# Nanobody substitutions against holo-[acyl-carrier-protein] synthase

A leucine in a glycine-rich loop was the most distinctive residue of the site, with several nanobody side chains gathered around it. It belonged to the target, holo-[acyl-carrier-protein] synthase from Tenericutes bacterium ADurb.BinA155, possibly represented here by a single domain. All structures and binding changes below were computed predictions, and none was measured.

Target sequence: MAIGCDIVKMSRIKTDPDFVALILSEKEQAIYATRHNKIEFLAGHFAAKEAFLKALGTGLAGAPLKTIEILYQETGAPYIVYNKQQYAVSISHDGEYAMAVVTL

Starting nanobody: QVQLQESGGGLVQAGGSLRLSCAASGRTFRVKTIGWFRQAPGKEREFVAAINLLLDVTKYVDSVKGRFTISRDNSKNTVYLEMNSLKPEDTAVYYCGARTEFIYIPEDEGDYDYWGQGTQVTVSS

This is the structural model for those sequences.
């Protein structure tokens, strides 16, 4: 079992569309479009993707961020899809920070 | 801790080509950006090219755009700088640097946390 975690300061998050398109998949961008708090959403997704990469431990061969998808169950619970497999993730926010924990 | 080792330098005639390698070892999962810099005698180290590994984007200084290409081999923890149409002005020691914090594409050498020892490129006229 591998565990990854990451914490992201929200003030470091950019919302310009070109930057968003580099981080989020098309599916994630569709969800992003529906969310009120854009920065919080991006920070959580960025933290989750970084946590996932830490758990993988793949060296320089890390995956582009938009290939690691954070999607939501009907209950609102997040999960990760990568290479057609699903992984557990938990995301939390404080007003200044987002945090994610991933298990593989 | 990340260690970087450049290789592939040498002597080449103007108009020739070389491919430099930047091999990374240690805690390589932390590396977000690999940048190439160069330093000619009596000059400051200057930005050449960089790749942001998380975003899969590259940037080049204008003087090398169209002639140099940065790429990577995920299976070998290595980033390459393919240098074509070399000019005597490209003569320098080439260094690769690694950034472990997320910044889009840093061009300032002060933004890089780890450095290799350098590899000499000499372009004869």

Numbering ran sequentially along each chain, without an antibody numbering scheme. At the start, the binder's A24, T28, V31, L53 and N77 surrounded that leucine, target L60. Binder K32 formed a salt bridge with target E50, L55 and V57 rested on target L22, and F102 lay against target F19 and F46. Each trial modified the best design so far, and all substitutions were in the binder.

## Trial 1: F29Y and L54E

For F29Y with L54E, the predicted change in binding was an increase. In CDR1, F29 had only grazed target G59, whereas Y29 packed against target G57. In CDR2, E54 kept the leucine's packing and backbone hydrogen bond with target L65 and also reached target L53, although its charge lay near the like charge of target E50. Binder R72 gained a hydrogen bond to the target's L60 backbone. The added contacts may have outweighed the repulsion, but neither substitution could be credited alone. Both were carried forward.

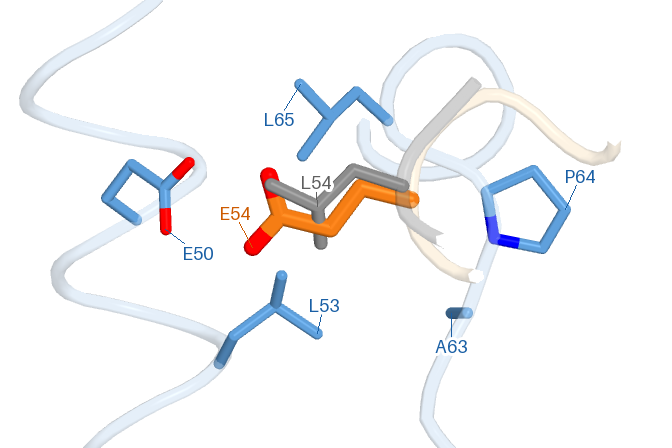
L54E beside target E50, L53 and L65, with the old side chain gray, the new one orange and target residues blue. The close-ups each come from a single predicted structure, whose polar contacts are dashed; only those that persist from model to model count as bonds in the text.

## Trial 2: Y29S, E54V and L55Y

Calculations indicated that Y29S, E54V and L55Y together strongly disfavored complex formation. The original residues had packed on target G57, on L53 and L65, and on L22, respectively. The variant could not be docked reliably, so the loss could not be traced to any one of them, and the set was discarded.

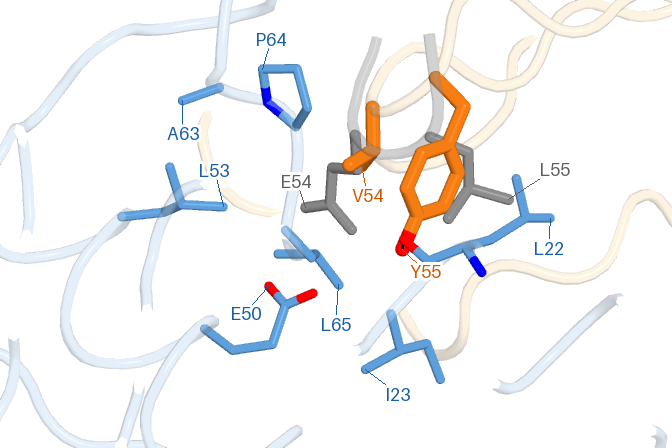
E54V and L55Y with target L22, E50, L53 and L65.

## Trial 3: V31K, K32R and Y104I

With V31K, K32R and Y104I, predicted affinity declined sharply from the best design so far. V31 had touched target L60, K32 had paired with target E50, and Y104 in CDR3 had rested on target L22. No dependable binding geometry emerged. A charge beside the greasy L60 was one plausible cost, though it was not tested separately. None was kept.

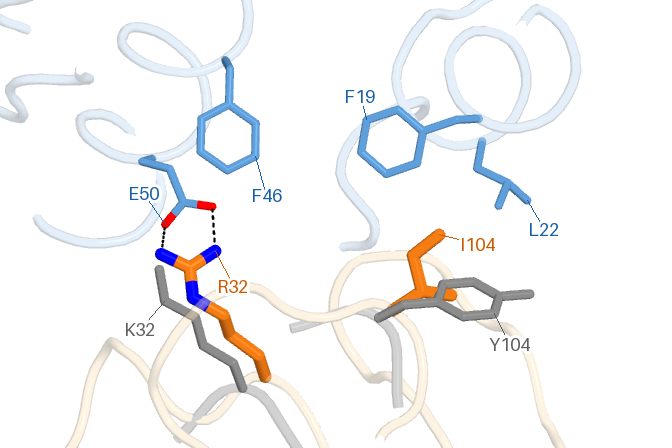
K32R and Y104I with target F19, L22, F46 and E50.

## Trial 4: D56E

Benchmarked against the best design so far, the D56E variant ranked higher for predicted binding. Both acids at this CDR2 position packed on target P64, and the new contacts appeared in CDR1. Binder T28 gained hydrogen bonds to the backbone of target G59 and A61, and Y29 gained a backbone hydrogen bond with G59. Meanwhile, binder A24 and N77 stopped packing on target L60, and Y104 eased off target L22. The extra methylene may have let the nanobody settle differently against the loop. D56E was carried forward.

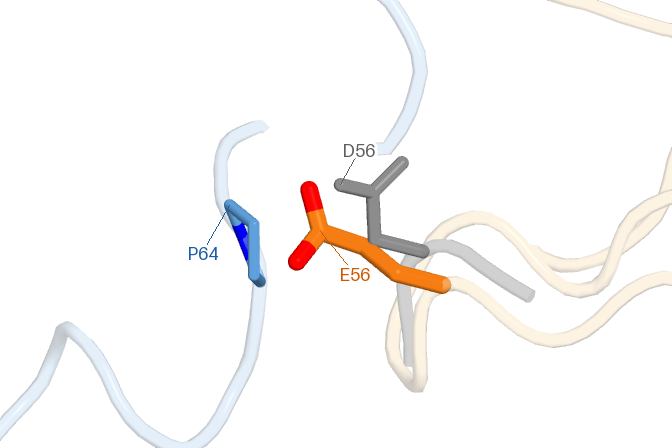
D56E beside target P64.

## Trial 5: E101Q and P106G

The variant carrying E101Q and P106G was expected to bind much less tightly than the best design so far. Neither CDR3 residue had been in steady contact with the target, yet the model could no longer place the binder with confidence. Direct contacts offered no explanation, and the pair was dropped.

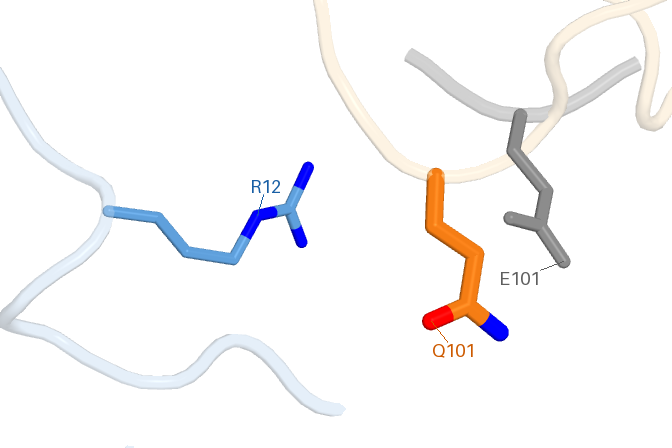
E101Q with target R12.

## Trial 6: P106G

When it came to P106G alone, modelled binding got much worse. Neither proline nor glycine held a target contact. Binder T28 lost its packing on target L60 and its hydrogen bonds to G59 and A61, while A24 and N77 returned to L60 and I103 met target F19. Proline restricts the backbone and glycine frees it, so P106 probably helped hold CDR3 in shape. This substitution could also have accounted for the previous result. Proline stayed.

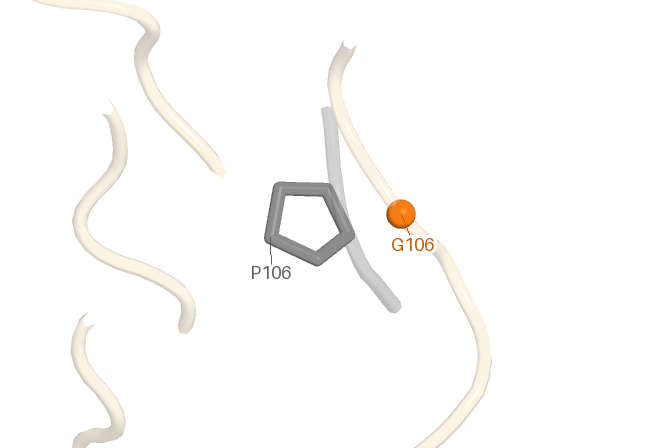
P106G, with no target residue close enough to be drawn.

## Trial 7: V57T

The computed effect of V57T was a decrease in binding. Threonine packed on target L22 as valine had, but swapped a methyl for a hydroxyl, presumably a poorer partner for leucine. Binder T28 again lost its hydrogen bonds to target G59 and A61, with A24 and N77 settling on target L60 and I103 on target F19. The substitution was not adopted here.

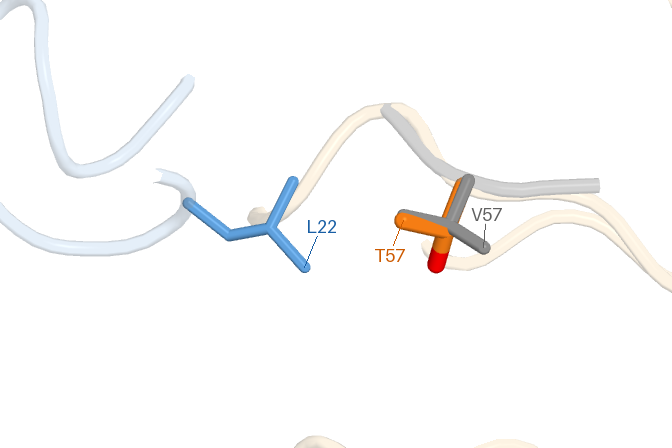
V57T beside target L22.

## Trial 8: E54D

According to the calculations, E54D heavily disfavored the complex. Aspartate kept both contacts with target L65 and remained near target E50, but no longer reached target L53. Binder T28 also lost its hold on the target's G59, L60 and A61. The shorter acid seemed to bear the same repulsion with less packing to offset it, and glutamate was retained.

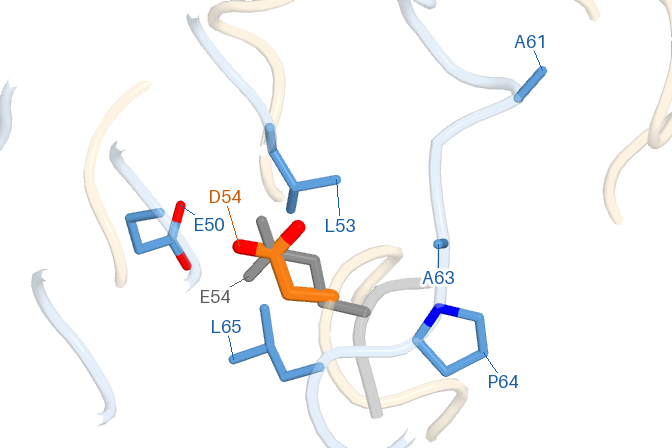
E54D among target E50, L53, P64 and L65.

## Trial 9: K32F, L55H and E56Y

K32F, L55H and E56Y brought a steep decline in predicted affinity. Rings replaced the lysine paired with target E50, the leucine on target L22 and the glutamate on target P64. Phenylalanine could not have preserved the salt bridge, but without a trustworthy model of the complex, the individual costs remained unknown. All were set aside.

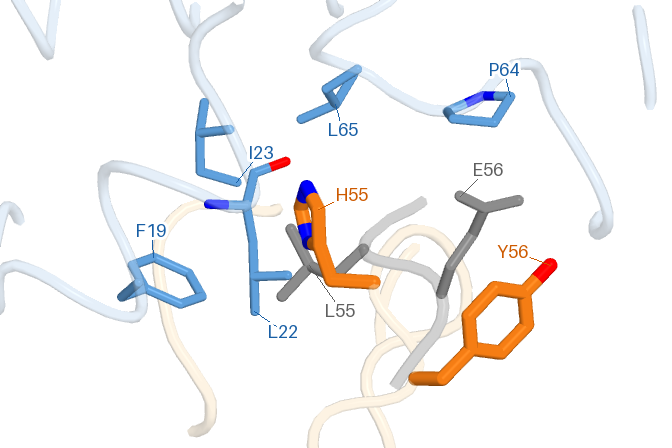
L55H and E56Y with target F19, L22, P64 and L65.

## Trial 10: E54R

Compared with the best design so far, E54R ranked far lower for predicted binding. Locally it looked attractive, since arginine turned the repulsion with target E50 into a salt bridge and kept the contacts with target L53 and L65. However, binder T28 lost its hydrogen bonds to target G59 and A61, and Y29 came off target G57. The bulkier side chain may have shifted CDR1 at a cost that charge pairing could not repay. It was rejected.

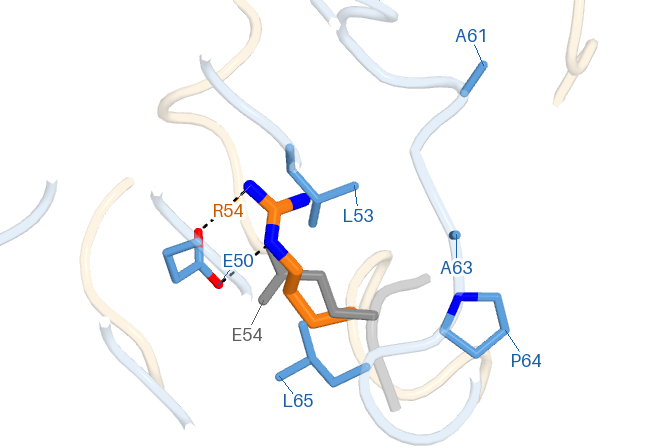
E54R among target E50, L53, P64 and L65.

## Trial 11: Y29F and E54P

The Y29F and E54P variant was predicted to bind far more weakly than the best design so far, and its placement was uncertain. Y29 had been lying on target G57 and T58, and E54 had shared a backbone hydrogen bond with target L65. Proline lacks an amide hydrogen and could have disturbed that pairing, although losing the tyrosine hydroxyl may also have mattered. Neither was kept.

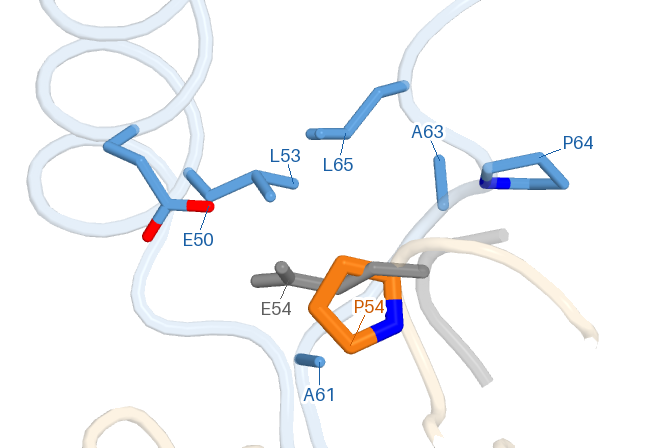
E54P among target E50, L53, P64 and L65.

## Trial 12: L55V

As for L55V, computed binding worsened greatly. Valine still packed on target L22, but the hydrogen bonds from binder T28 and Y29 to target G59 and A61 disappeared. New packing, including binder Y104 on target F19, did not compensate. Leucine's longer reach may have set the spacing that CDR1 needed, and L55 remained.

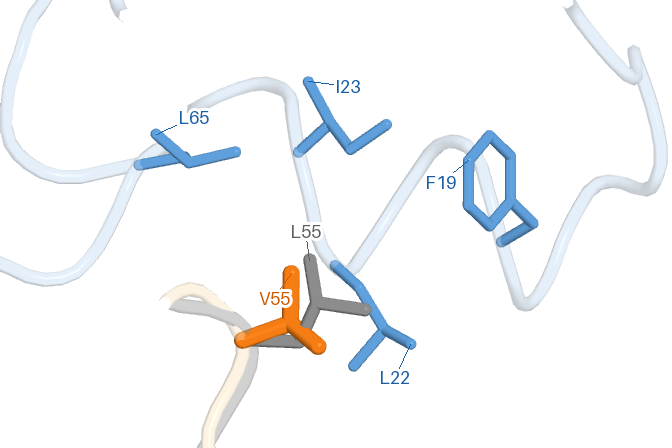
L55V with target F19, L22, I23 and L65.

## Trial 13: V31L

For V31L, the predicted change was a decrease in binding. Valine had packed on target L60, whereas the larger leucine only brushed L60 and A61. Binder Y104 regained its packing on target L22, but this CDR1 position appeared to depend on shape more than on added hydrophobic surface. Valine was retained.

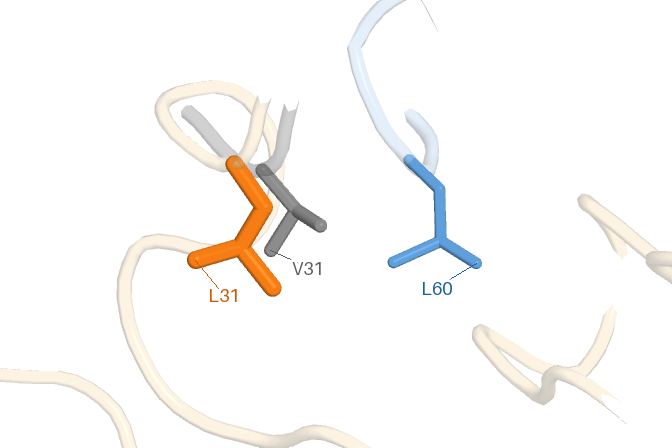
V31L beside target L60.

## Trial 14: V31A, V57T and E101Q

Calculations showed V31A, V57T and E101Q together to be strongly unfavorable for complex formation. Alanine scarcely reached target L60 and A61, T57 stayed on target L22, and position 101 still had no lasting contact. Binder T28 lost its backbone hydrogen bond with target A61. Thinner packing on L60 was a plausible contributor, though V57T had already been costly alone. The set was discarded.

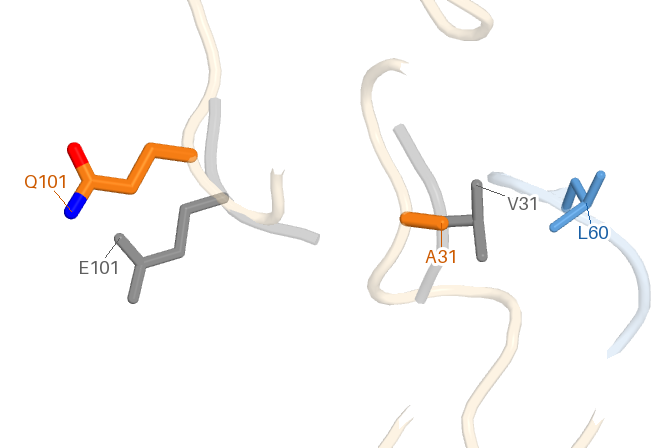
V31A and E101Q with target L60.

## Trial 15: E54R and Y104W

With E54R and Y104W, predicted affinity fell far below the best design so far. Tyrosine had been skimming target L22, and tryptophan packed on target F19 instead. R54 again paired with target E50, and again binder T28 lost its loop hydrogen bonds and Y29 left target G57. The larger ring did not rescue the arginine variant, and neither substitution was adopted.

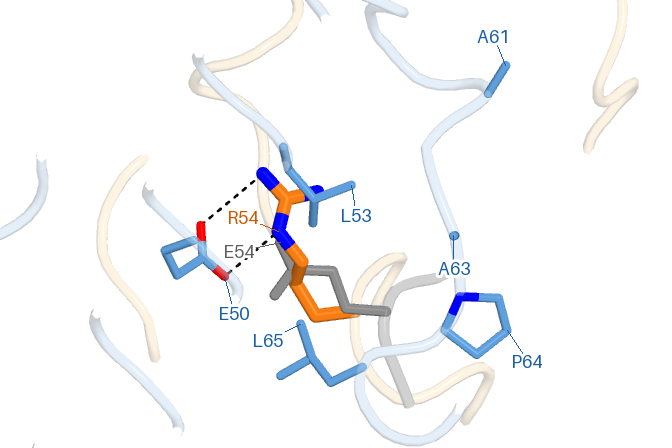
E54R among target E50, L53, P64 and L65.

## Trial 16: V57T, E101Q and I105E

Set against the best design so far, the V57T, E101Q and I105E variant ranked higher for predicted binding. I105 had made no steady contact, but E105 formed a salt bridge with target K14. Binder Y104 packed on K14 and hydrogen-bonded to its backbone, while the F102 backbone bonded to target R12 and its ring left target F19. T57 stayed on target L22, and Q101, like E101, had no stable partner.

Since V57T alone had been unfavorable, the new CDR3 anchorage was the likeliest source of the gain, although I105E was never isolated. All three substitutions were carried forward.

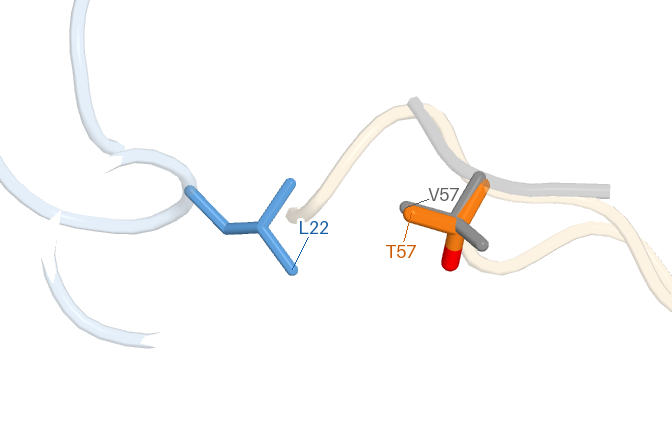
V57T beside target L22.

## Trial 17: V31A and I103N

The variant with V31A and I103N was expected to bind much less tightly than the best design so far. Alanine again made only glancing contact with target L60, and N103 lacked even the isoleucine's slight contact with target R12. The CDR3 hydrogen bonds to target R12 and K14 vanished, along with the E105 salt bridge. I103 may have supported the loop's shape, but the two effects could not be separated. Both were dropped.

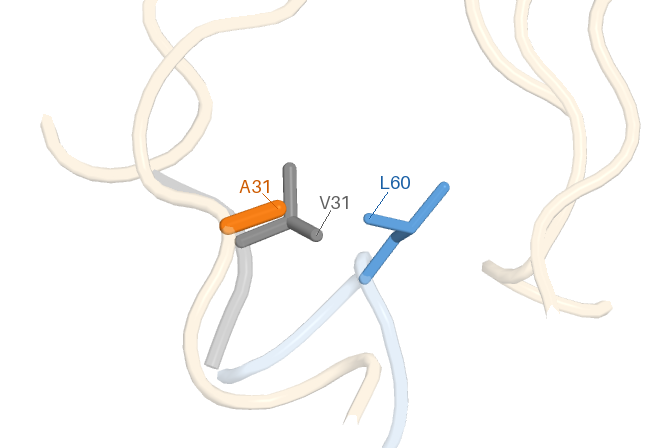
V31A beside target L60.

## The final design

The best design overall came from trial 16 and carried F29Y, L54E, D56E, V57T, E101Q and I105E. Its predicted binding was far better than that of the start, and its interface was modelled with confidence.

Final nanobody: QVQLQESGGGLVQAGGSLRLSCAASGRTYRVKTIGWFRQAPGKEREFVAAINLELETTKYVDSVKGRFTISRDNSKNTVYLEMNSLKPEDTAVYYCGARTQFIYEPEDEGDYDYWGQGTQVTVSS

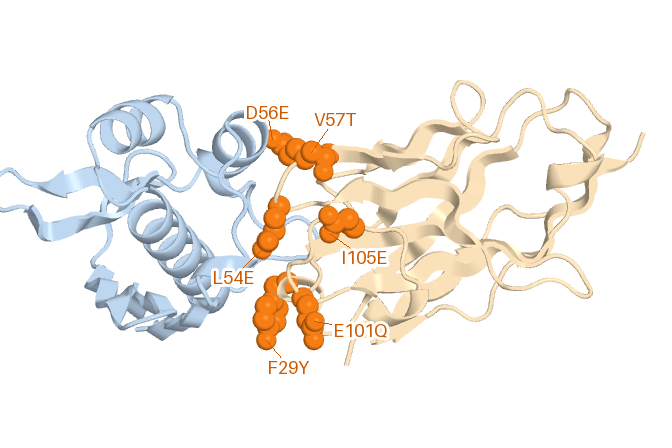
The whole final complex, with the target pale blue, the binder pale orange and side chains that differ from the start as orange spheres.

## What the predictions favored

Around target L60, the predictions favored close packing from binder T28, V31 and L53, with Y29 on target G57 and T58 and N77 bonded to the L60 backbone. Valine fitted position 31 better than leucine, and both alanine-containing variants fared poorly. Many unfavorable variants lost T28's hydrogen bonds to the target loop, although these were not among the final design's main contacts.

Near target E50, the preferred binder had lysine at 32 and glutamate at 54, whose backbone paired with target L65. Both the shorter aspartate and the bulkier arginine were disfavored at 54, despite arginine's salt bridge. Glutamate was preferred over aspartate at 56, against target P64. Target L22 called for leucine over valine at 55, and valine over threonine at 57 when that substitution stood alone.

In CDR3, the favored arrangement put F102 on target F46, Y104 on target F19 and K14, and an acid at 105 beside K14. The predictions argued against replacing P106 with glycine, and more broadly against treating a residue as dispensable because it did not touch the target.